The target is a DUF1330 domain-containing protein from Gammaproteobacteria.

Target sequence: MAAYLLIQATIEDMAAFKRYTAVVPQLVQKYGGQYVVMESNHVLLEGKHKPGSVVLSTWPDEAAAQKFWQSDEYSAAKQLRHGSGKFHVMLLHSLGA

Starting nanobody, numbered sequentially along its chain: EVQLVESGGGLVQPGGSLTLSCAASGFTIDDYFMAWYRQAPGKKRELVAGITDDGLTIYADSVKGRFTISRDNAKNSVYLQMNSLRAEDTAVYYCAATDLDEEDPFFLKTYWGQGTLVTVSS

Predicted starting complex, target first:
Amino acid sequence: MAAYLLIQATIEDMAAFKRYTAVVPQLVQKYGGQYVVMESNHVLLEGKHKPGSVVLSTWPDEAAAQKFWQSDEYSAAKQLRHGSGKFHVMLLHSLGA
Amino acid sequence: EVQLVESGGGLVQPGGSLTLSCAASGFTIDDYFMAWYRQAPGKKRELVAGITDDGLTIYADSVKGRFTISRDNAKNSVYLQMNSLRAEDTAVYYCAATDLDEEDPFFLKTYWGQGTLVTVSS
């Protein structure tokens, strides 16, 4: 069943964040993921939650997404964005099985 | 004109060593994320090593402990020291530079070299 990683970010240091974005797309591809949304100017239709950037990736299953997220390679890449902003990351999966 | 020129590739036996060099011209690497990628026949290009403008490094799991990336801003160059080479390291190696000054968080301005071939064979 497909899985998704949803990232909501407020970027406070663009140069630090760009170090991360320079490498992570290659890792997503390596571990079997695919980007669906990369949005820095979304339209807020209701509510007060307004992250500056939203990234959605799709994965063949939860195991693939978890392998990526827990990998030493991704852990090192994640350190490149340390201090660059505030991030909320969710692993989502389809209903049913 | 912006250019990245790789050198140092060649034929080497398993267990041997090579040093790859990447010389930049038309810009200074001081504020760039510099990286080495490789592409083996029939495979997708993969990140090998990267180094930030302030010296923080990242390595692919497959090369960690064997390869070392370094930069010399005074010479406008980046290096990849490759030790304990294996047949699986056979690939074209590419130098890449990513500009960190772009305002759009998802737009990457990346310059690429033409690549240098490394062959690890008995």

All structures and outcomes here are computed predictions, and none has been checked by experiment.

What does glutamine in place of Leu56, in the binder's CDR2 loop, do? It is predicted to strengthen binding greatly, and this variant becomes the running best. Leucine only grazes target Leu80, a helix residue, whereas glutamine packs against it. Binder Thr52 also reaches Leu80, and binder Asp54 gains a salt bridge to target Arg19, so the benefit may come from how the whole loop settles.

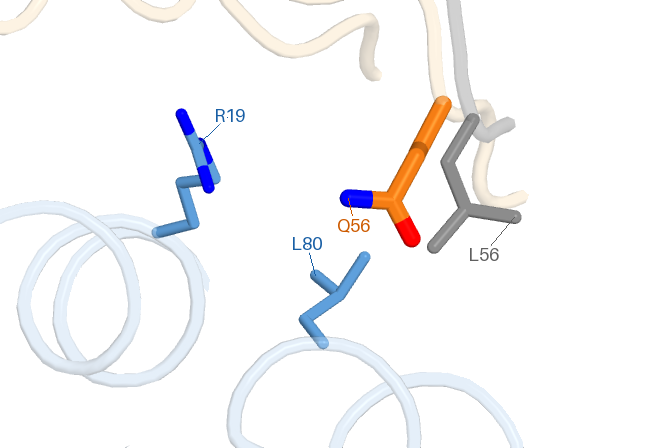
Glutamine (new side chain, orange) in place of Leu56 (old, gray), with target Arg19 and Leu80 (blue). Each close-up shows one of several predicted models, with close polar atoms joined by dashes; the description keeps to bonds found in a majority of the models.

How does isoleucine in place of Gln56 fare? Predicted affinity is far lower than for the running best. Glutamine rests against target Leu80, but with isoleucine the binder cannot be placed reliably. A nonpolar side chain that branches near the backbone may fit this spot poorly.

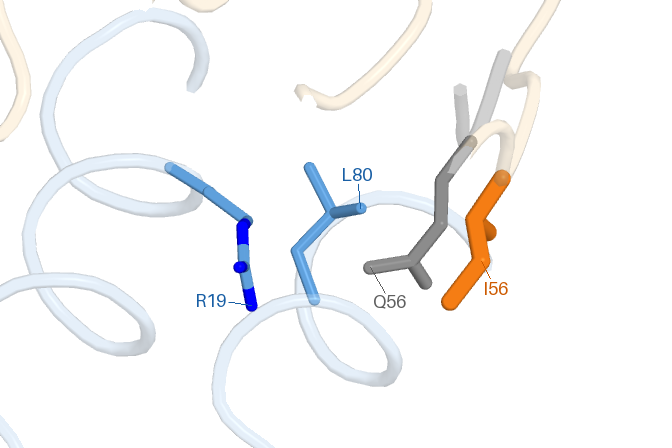
Isoleucine in place of Gln56, with target Arg19 and Leu80.

What follows from threonine in place of Phe106, in CDR3? The variant is expected to be a much weaker binder. The ring lies against target Phe17, Ser40 and the strand residues Met38, Glu39, Ser53 and Val55. Threonine keeps only Met38 and the binder shifts, probably because a small polar group cannot cover this partly hydrophobic patch.

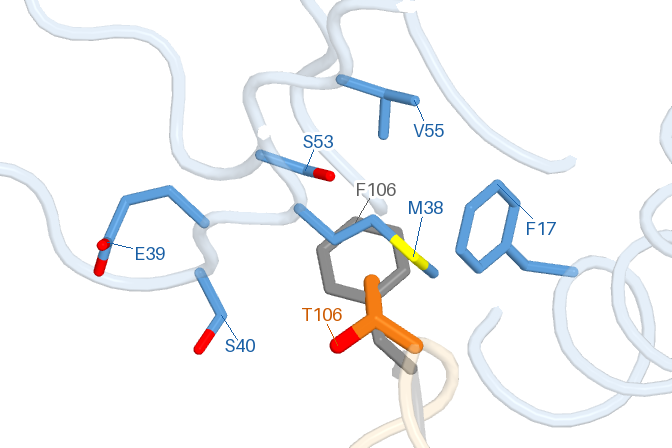
Threonine in place of Phe106, with target Phe17, Met38 and Val55.

What about glutamine in place of Asp104, also in CDR3? This is expected to reduce affinity sharply. Asp104 hydrogen-bonds through its backbone to target Lys18, and the variant has no dependable binding arrangement. A backbone bond does not explain a side-chain preference, though the negative charge may help near the lysine.

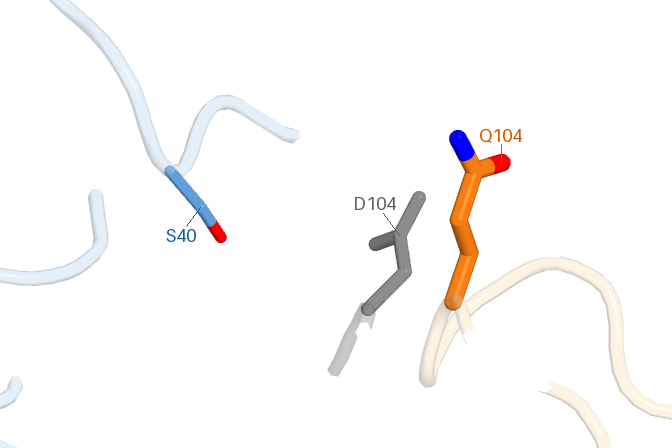
Glutamine in place of Asp104, with target Ser40.

Does isoleucine in place of Pro105, next along CDR3, matter? Predicted affinity is about the same, and the running best keeps proline. Proline touches target Ile11, Met14, Phe17 and Ser40; isoleucine touches Phe17 and Lys18 and makes a backbone hydrogen bond to Thr21. Backbone bonds to target Lys18 pass from binder Asp104 and Phe107 to Leu100 and Glu102, apparently an even trade.

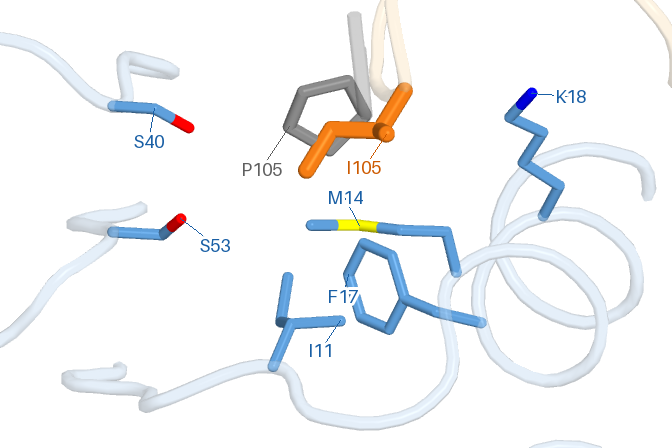
Isoleucine in place of Pro105, with target Ile11, Met14, Phe17 and Lys18.

And serine in place of Pro105? It is predicted to weaken binding. Serine meets target Met14, Phe17 and Lys18 and makes the backbone bond to Thr21, but lacks proline's contacts with Ile11 and Ser40. Binder Asp61 also parts from target Glu73. Serine may offer too little nonpolar surface here.

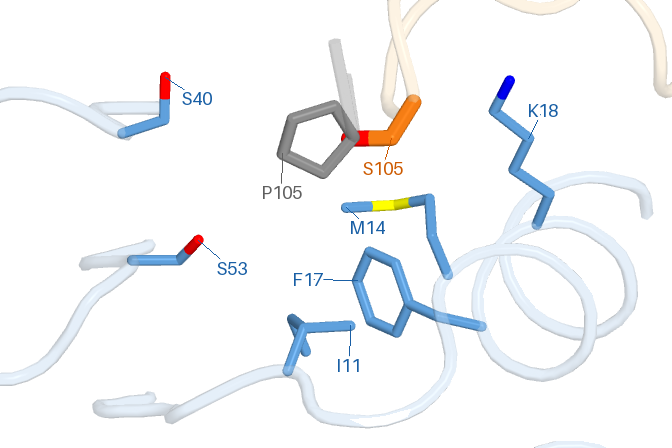
Serine in place of Pro105, with target Met14, Phe17 and Lys18.

What happens with glutamate in place of Asp53, in CDR2, together with alanine in place of Phe106? Predicted affinity is much lower. Glutamate retains the salt bridge to target Arg19, while alanine holds only target Met38 from the ring's patch, and the binder moves. The resemblance to threonine at 106 points to the missing ring, but this trial cannot separate the substitutions.

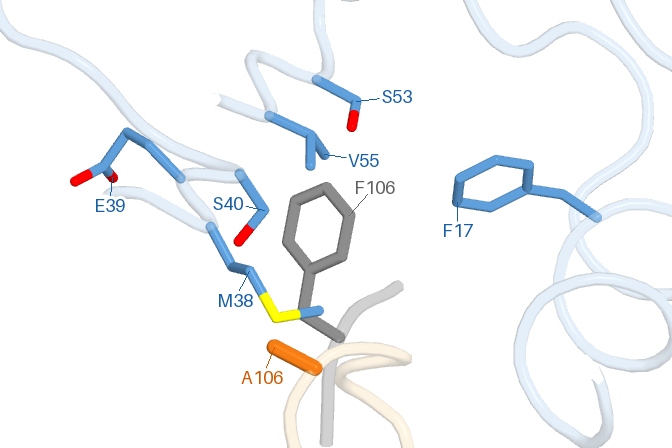
Alanine in place of Phe106, with target Phe17, Met38 and Val55.

How does tyrosine in place of Gln56 compare? It is expected to make a far weaker binder. Tyrosine still touches target Leu80 and adds a hydrogen bond to target Gln79. However, binder Thr52 leaves Leu80 and binder Asp54 loses its bridge to target Arg19, suggesting that the bulky ring costs its neighbors more than its new bond repays.

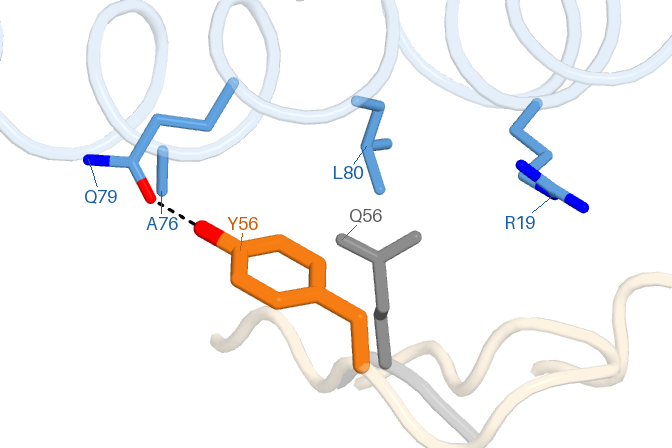
Tyrosine in place of Gln56, with target Arg19, Gln79 and Leu80.

What is the effect of glutamate in place of Leu100, in CDR3? The substitution is predicted to weaken binding greatly. Leucine lies against target Lys18 and Arg19, while the variant's position on the target is uncertain. Although both target residues are positive, their long hydrocarbon stems may favor a nonpolar partner here over an opposite charge.

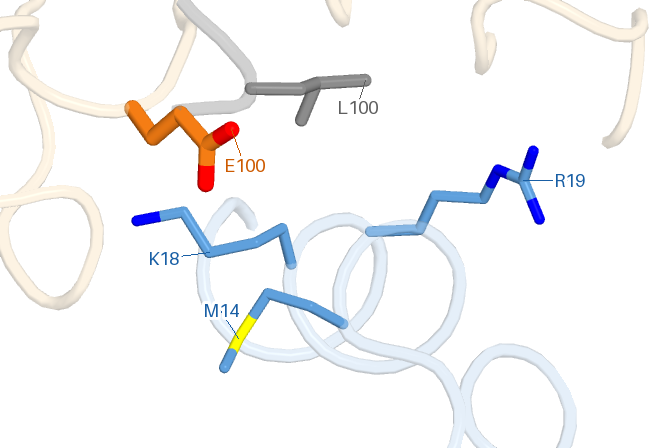
Glutamate in place of Leu100, overlaid on the earlier design's pose, with target Met14, Lys18 and Arg19.

What does tryptophan in place of Asp54, in CDR2, bring? Predicted affinity is far lower. Aspartate forms a salt bridge with target Arg19, which a large neutral ring cannot do, and no convincing complex emerges. Lost charge, added bulk or both could be responsible.

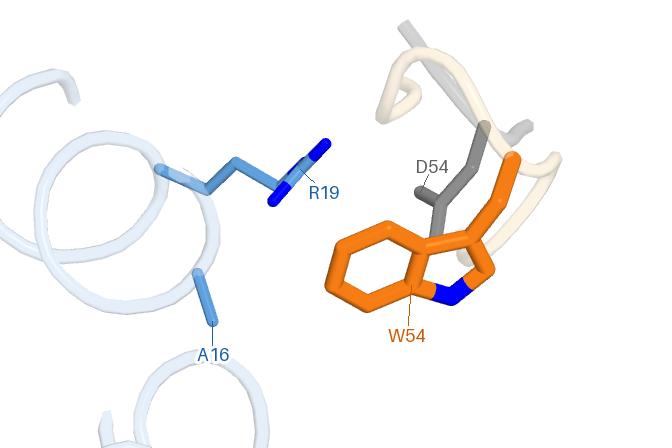
Tryptophan in place of Asp54, with target Ala16 and Arg19.

How does CDR3 respond to asparagine in place of Asp99 plus tryptophan in place of Phe106? The pair is expected to reduce affinity greatly. Asp99 only brushes target Lys18, while Phe106 fills the patch around target Met38; the variant has no trustworthy placement. Tryptophan may be too large, but neither substitution is tested alone.

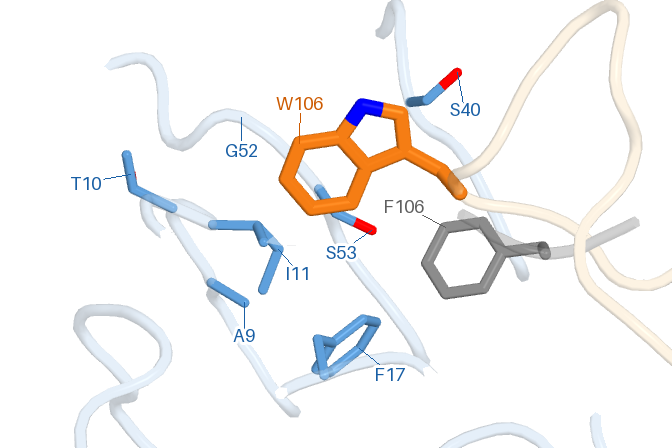
Tryptophan in place of Phe106, with target Ile11, Phe17, Ser40 and Ser53.

What comes of phenylalanine in place of Gln56? This variant is expected to be a much weaker binder. Glutamine's packing against target Leu80 gives way to a complex too uncertain to interpret. With leucine, isoleucine and tyrosine also well behind, the position seems to prefer a slender, flexible, polar side chain.

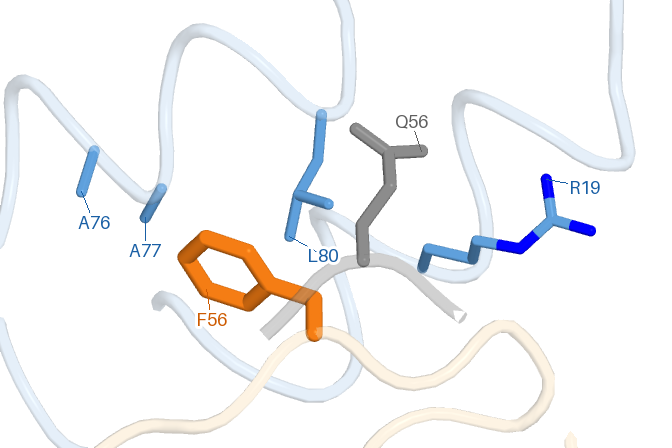
Phenylalanine in place of Gln56, with target Arg19, Ala76, Ala77 and Leu80.

What about serine in place of Asp53? It is predicted to weaken binding severely. Aspartate pairs with target Arg19, and with serine the binder finds no reliable seat. A neutral hydroxyl is probably a poor stand-in for the carboxylate of a salt bridge.

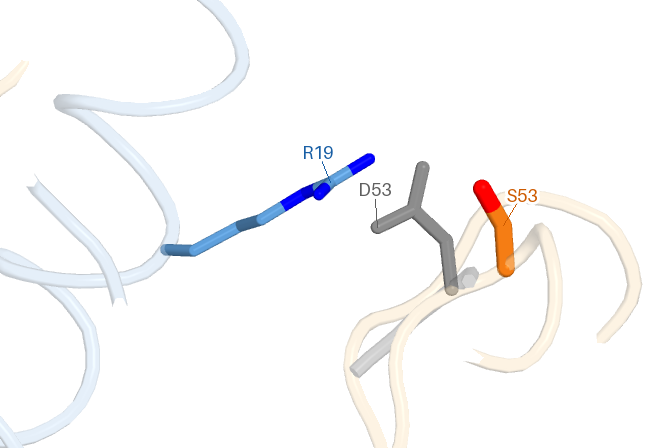
Serine in place of Asp53, with target Arg19.

How does phenylalanine in place of Pro105 fare? Predicted affinity is lower. The ring keeps proline's contacts with target Ile11, Met14 and Phe17, trades Ser40 for Lys18, and comes with a backbone bond to Thr21. Binder Asp104 and Phe107 lose their bonds to target Lys18, but they also do so with isoleucine, so the contacts do not clearly explain the drop.

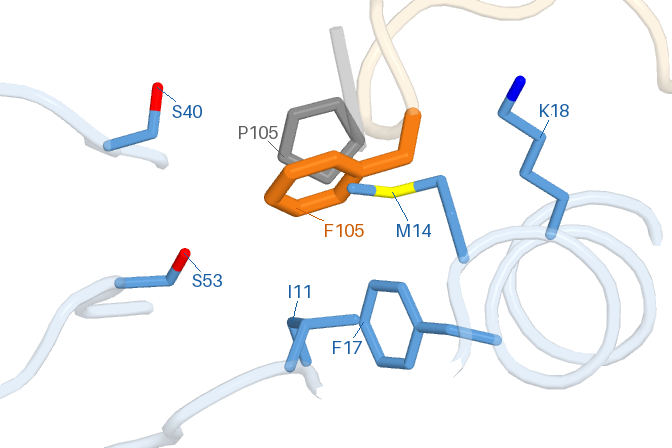
Phenylalanine in place of Pro105, with target Ile11, Met14, Phe17 and Lys18.

Does phenylalanine in place of Leu108, in CDR3, make a difference? It is expected to reduce affinity. Both side chains sit against Thr21 and Ala22 on a target helix, so the contacts offer no explanation. Leucine may simply match that surface better than a flat ring.

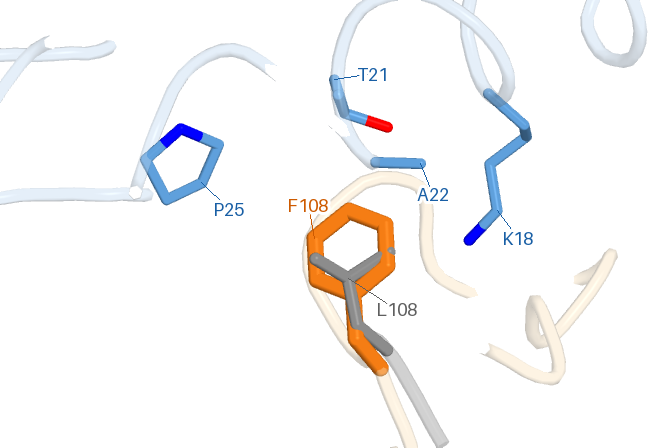
Phenylalanine in place of Leu108, with target Lys18, Thr21, Ala22 and Pro25.

What does glutamine in place of Asp99 do? Predicted affinity is essentially unchanged, and the running best stands. Aspartate's faint contact with target Lys18 goes, and glutamine finds no consistent partner. The binder shifts, with its Phe33 reaching target Leu80 as its Thr52 withdraws, and the gains and losses appear to cancel.

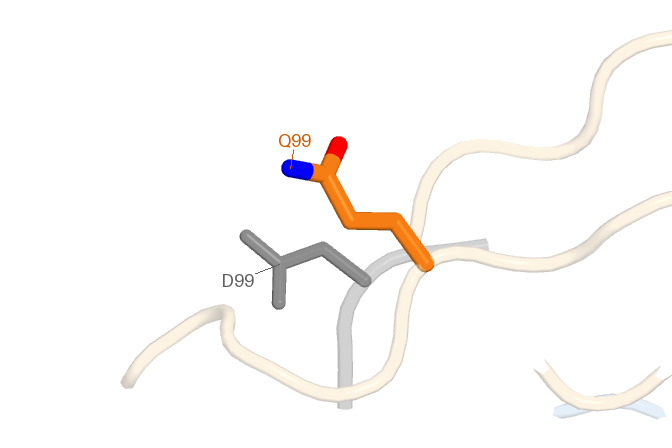
Glutamine in place of Asp99, with no target residue near enough to draw.

What happens in CDR3 with arginine in place of Asp101 and glutamine in place of Pro105? Together they are predicted to strengthen binding, and both enter the running best. Asp101 has no stable target contact, and arginine just grazes target Lys18. Glutamine keeps proline's packing against target Met14, Phe17 and Ser40, loses Ile11, and adds a hydrogen bond to Ser53 and a backbone bond to Thr21. Its polar tip plausibly helps, but the gain cannot be assigned to either substitution alone.

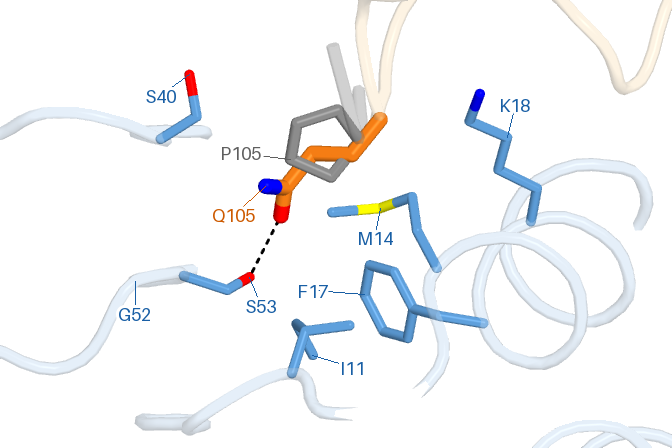
Glutamine in place of Pro105, with target Met14, Phe17, Ser40 and Ser53.

What follows from glycine in place of Asp53? Predicted affinity is far lower than for the new running best. The salt bridge to target Arg19 disappears, and glycine makes no lasting contact. Binder Gln56 picks up a hydrogen bond to Arg19, apparently too little to compensate. As with serine, the missing charge is a likely cause.

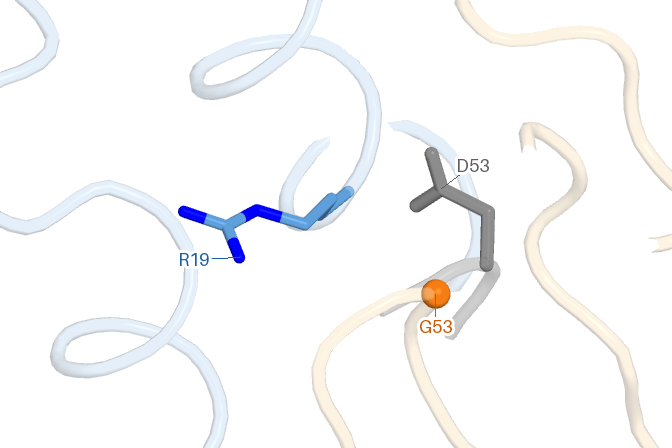
Glycine in place of Asp53, with target Arg19.

How does phenylalanine in place of Ile58, in CDR2, compare? It is expected to enhance affinity and joins the running best. Isoleucine touches target Val23, Ala76 and Ala77; phenylalanine keeps Val23 and Ala76, gives up Ala77, and reaches Leu27 and Glu73. The larger ring probably fills the space between these helices more fully.

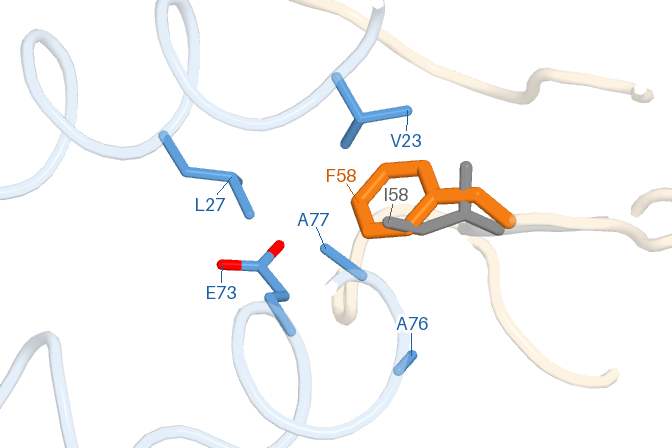
Phenylalanine in place of Ile58, with target Val23, Leu27, Glu73, Ala76 and Ala77.

The best design overall differs from the start by carrying Gln56, Phe58, Arg101 and Gln105. Its interface is modelled with confidence, and it is expected to be a much stronger binder than the starting nanobody.

Final sequence: EVQLVESGGGLVQPGGSLTLSCAASGFTIDDYFMAWYRQAPGKKRELVAGITDDGQTFYADSVKGRFTISRDNAKNSVYLQMNSLRAEDTAVYYCAATDLREEDQFFLKTYWGQGTLVTVSS

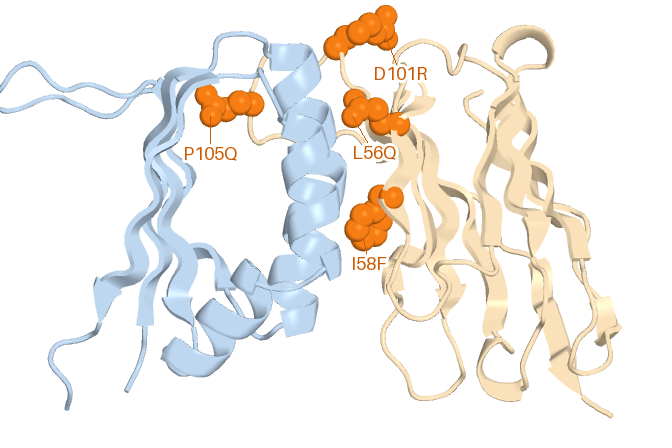
The whole final complex, with the target pale blue, the binder pale orange and side chains that differ from the start as orange spheres.

Against this target, the predictions favor an interface carried mainly by CDR2 and CDR3. In CDR2, they favor aspartates at binder positions 53 and 54 to pair with target Arg19, glutamine at 56 beside target Leu80, and phenylalanine at 58 against the helical surface around target Val23, Leu27 and Ala76.

In CDR3, they favor leucine at binder position 100 against target Lys18 and Arg19, aspartate at 104, phenylalanine at 106 over target Met38 and Val55, and leucine at 108 by target Thr21. Glutamine at 105, which both packs and hydrogen-bonds, is favored in combination with arginine at 101.

They argue against removing the negative charges at binder positions 53, 54 and 104, adding one at 100, shrinking Phe106, putting branched hydrophobic or aromatic side chains at 56, and using serine at 105 or phenylalanine at 105 or 108.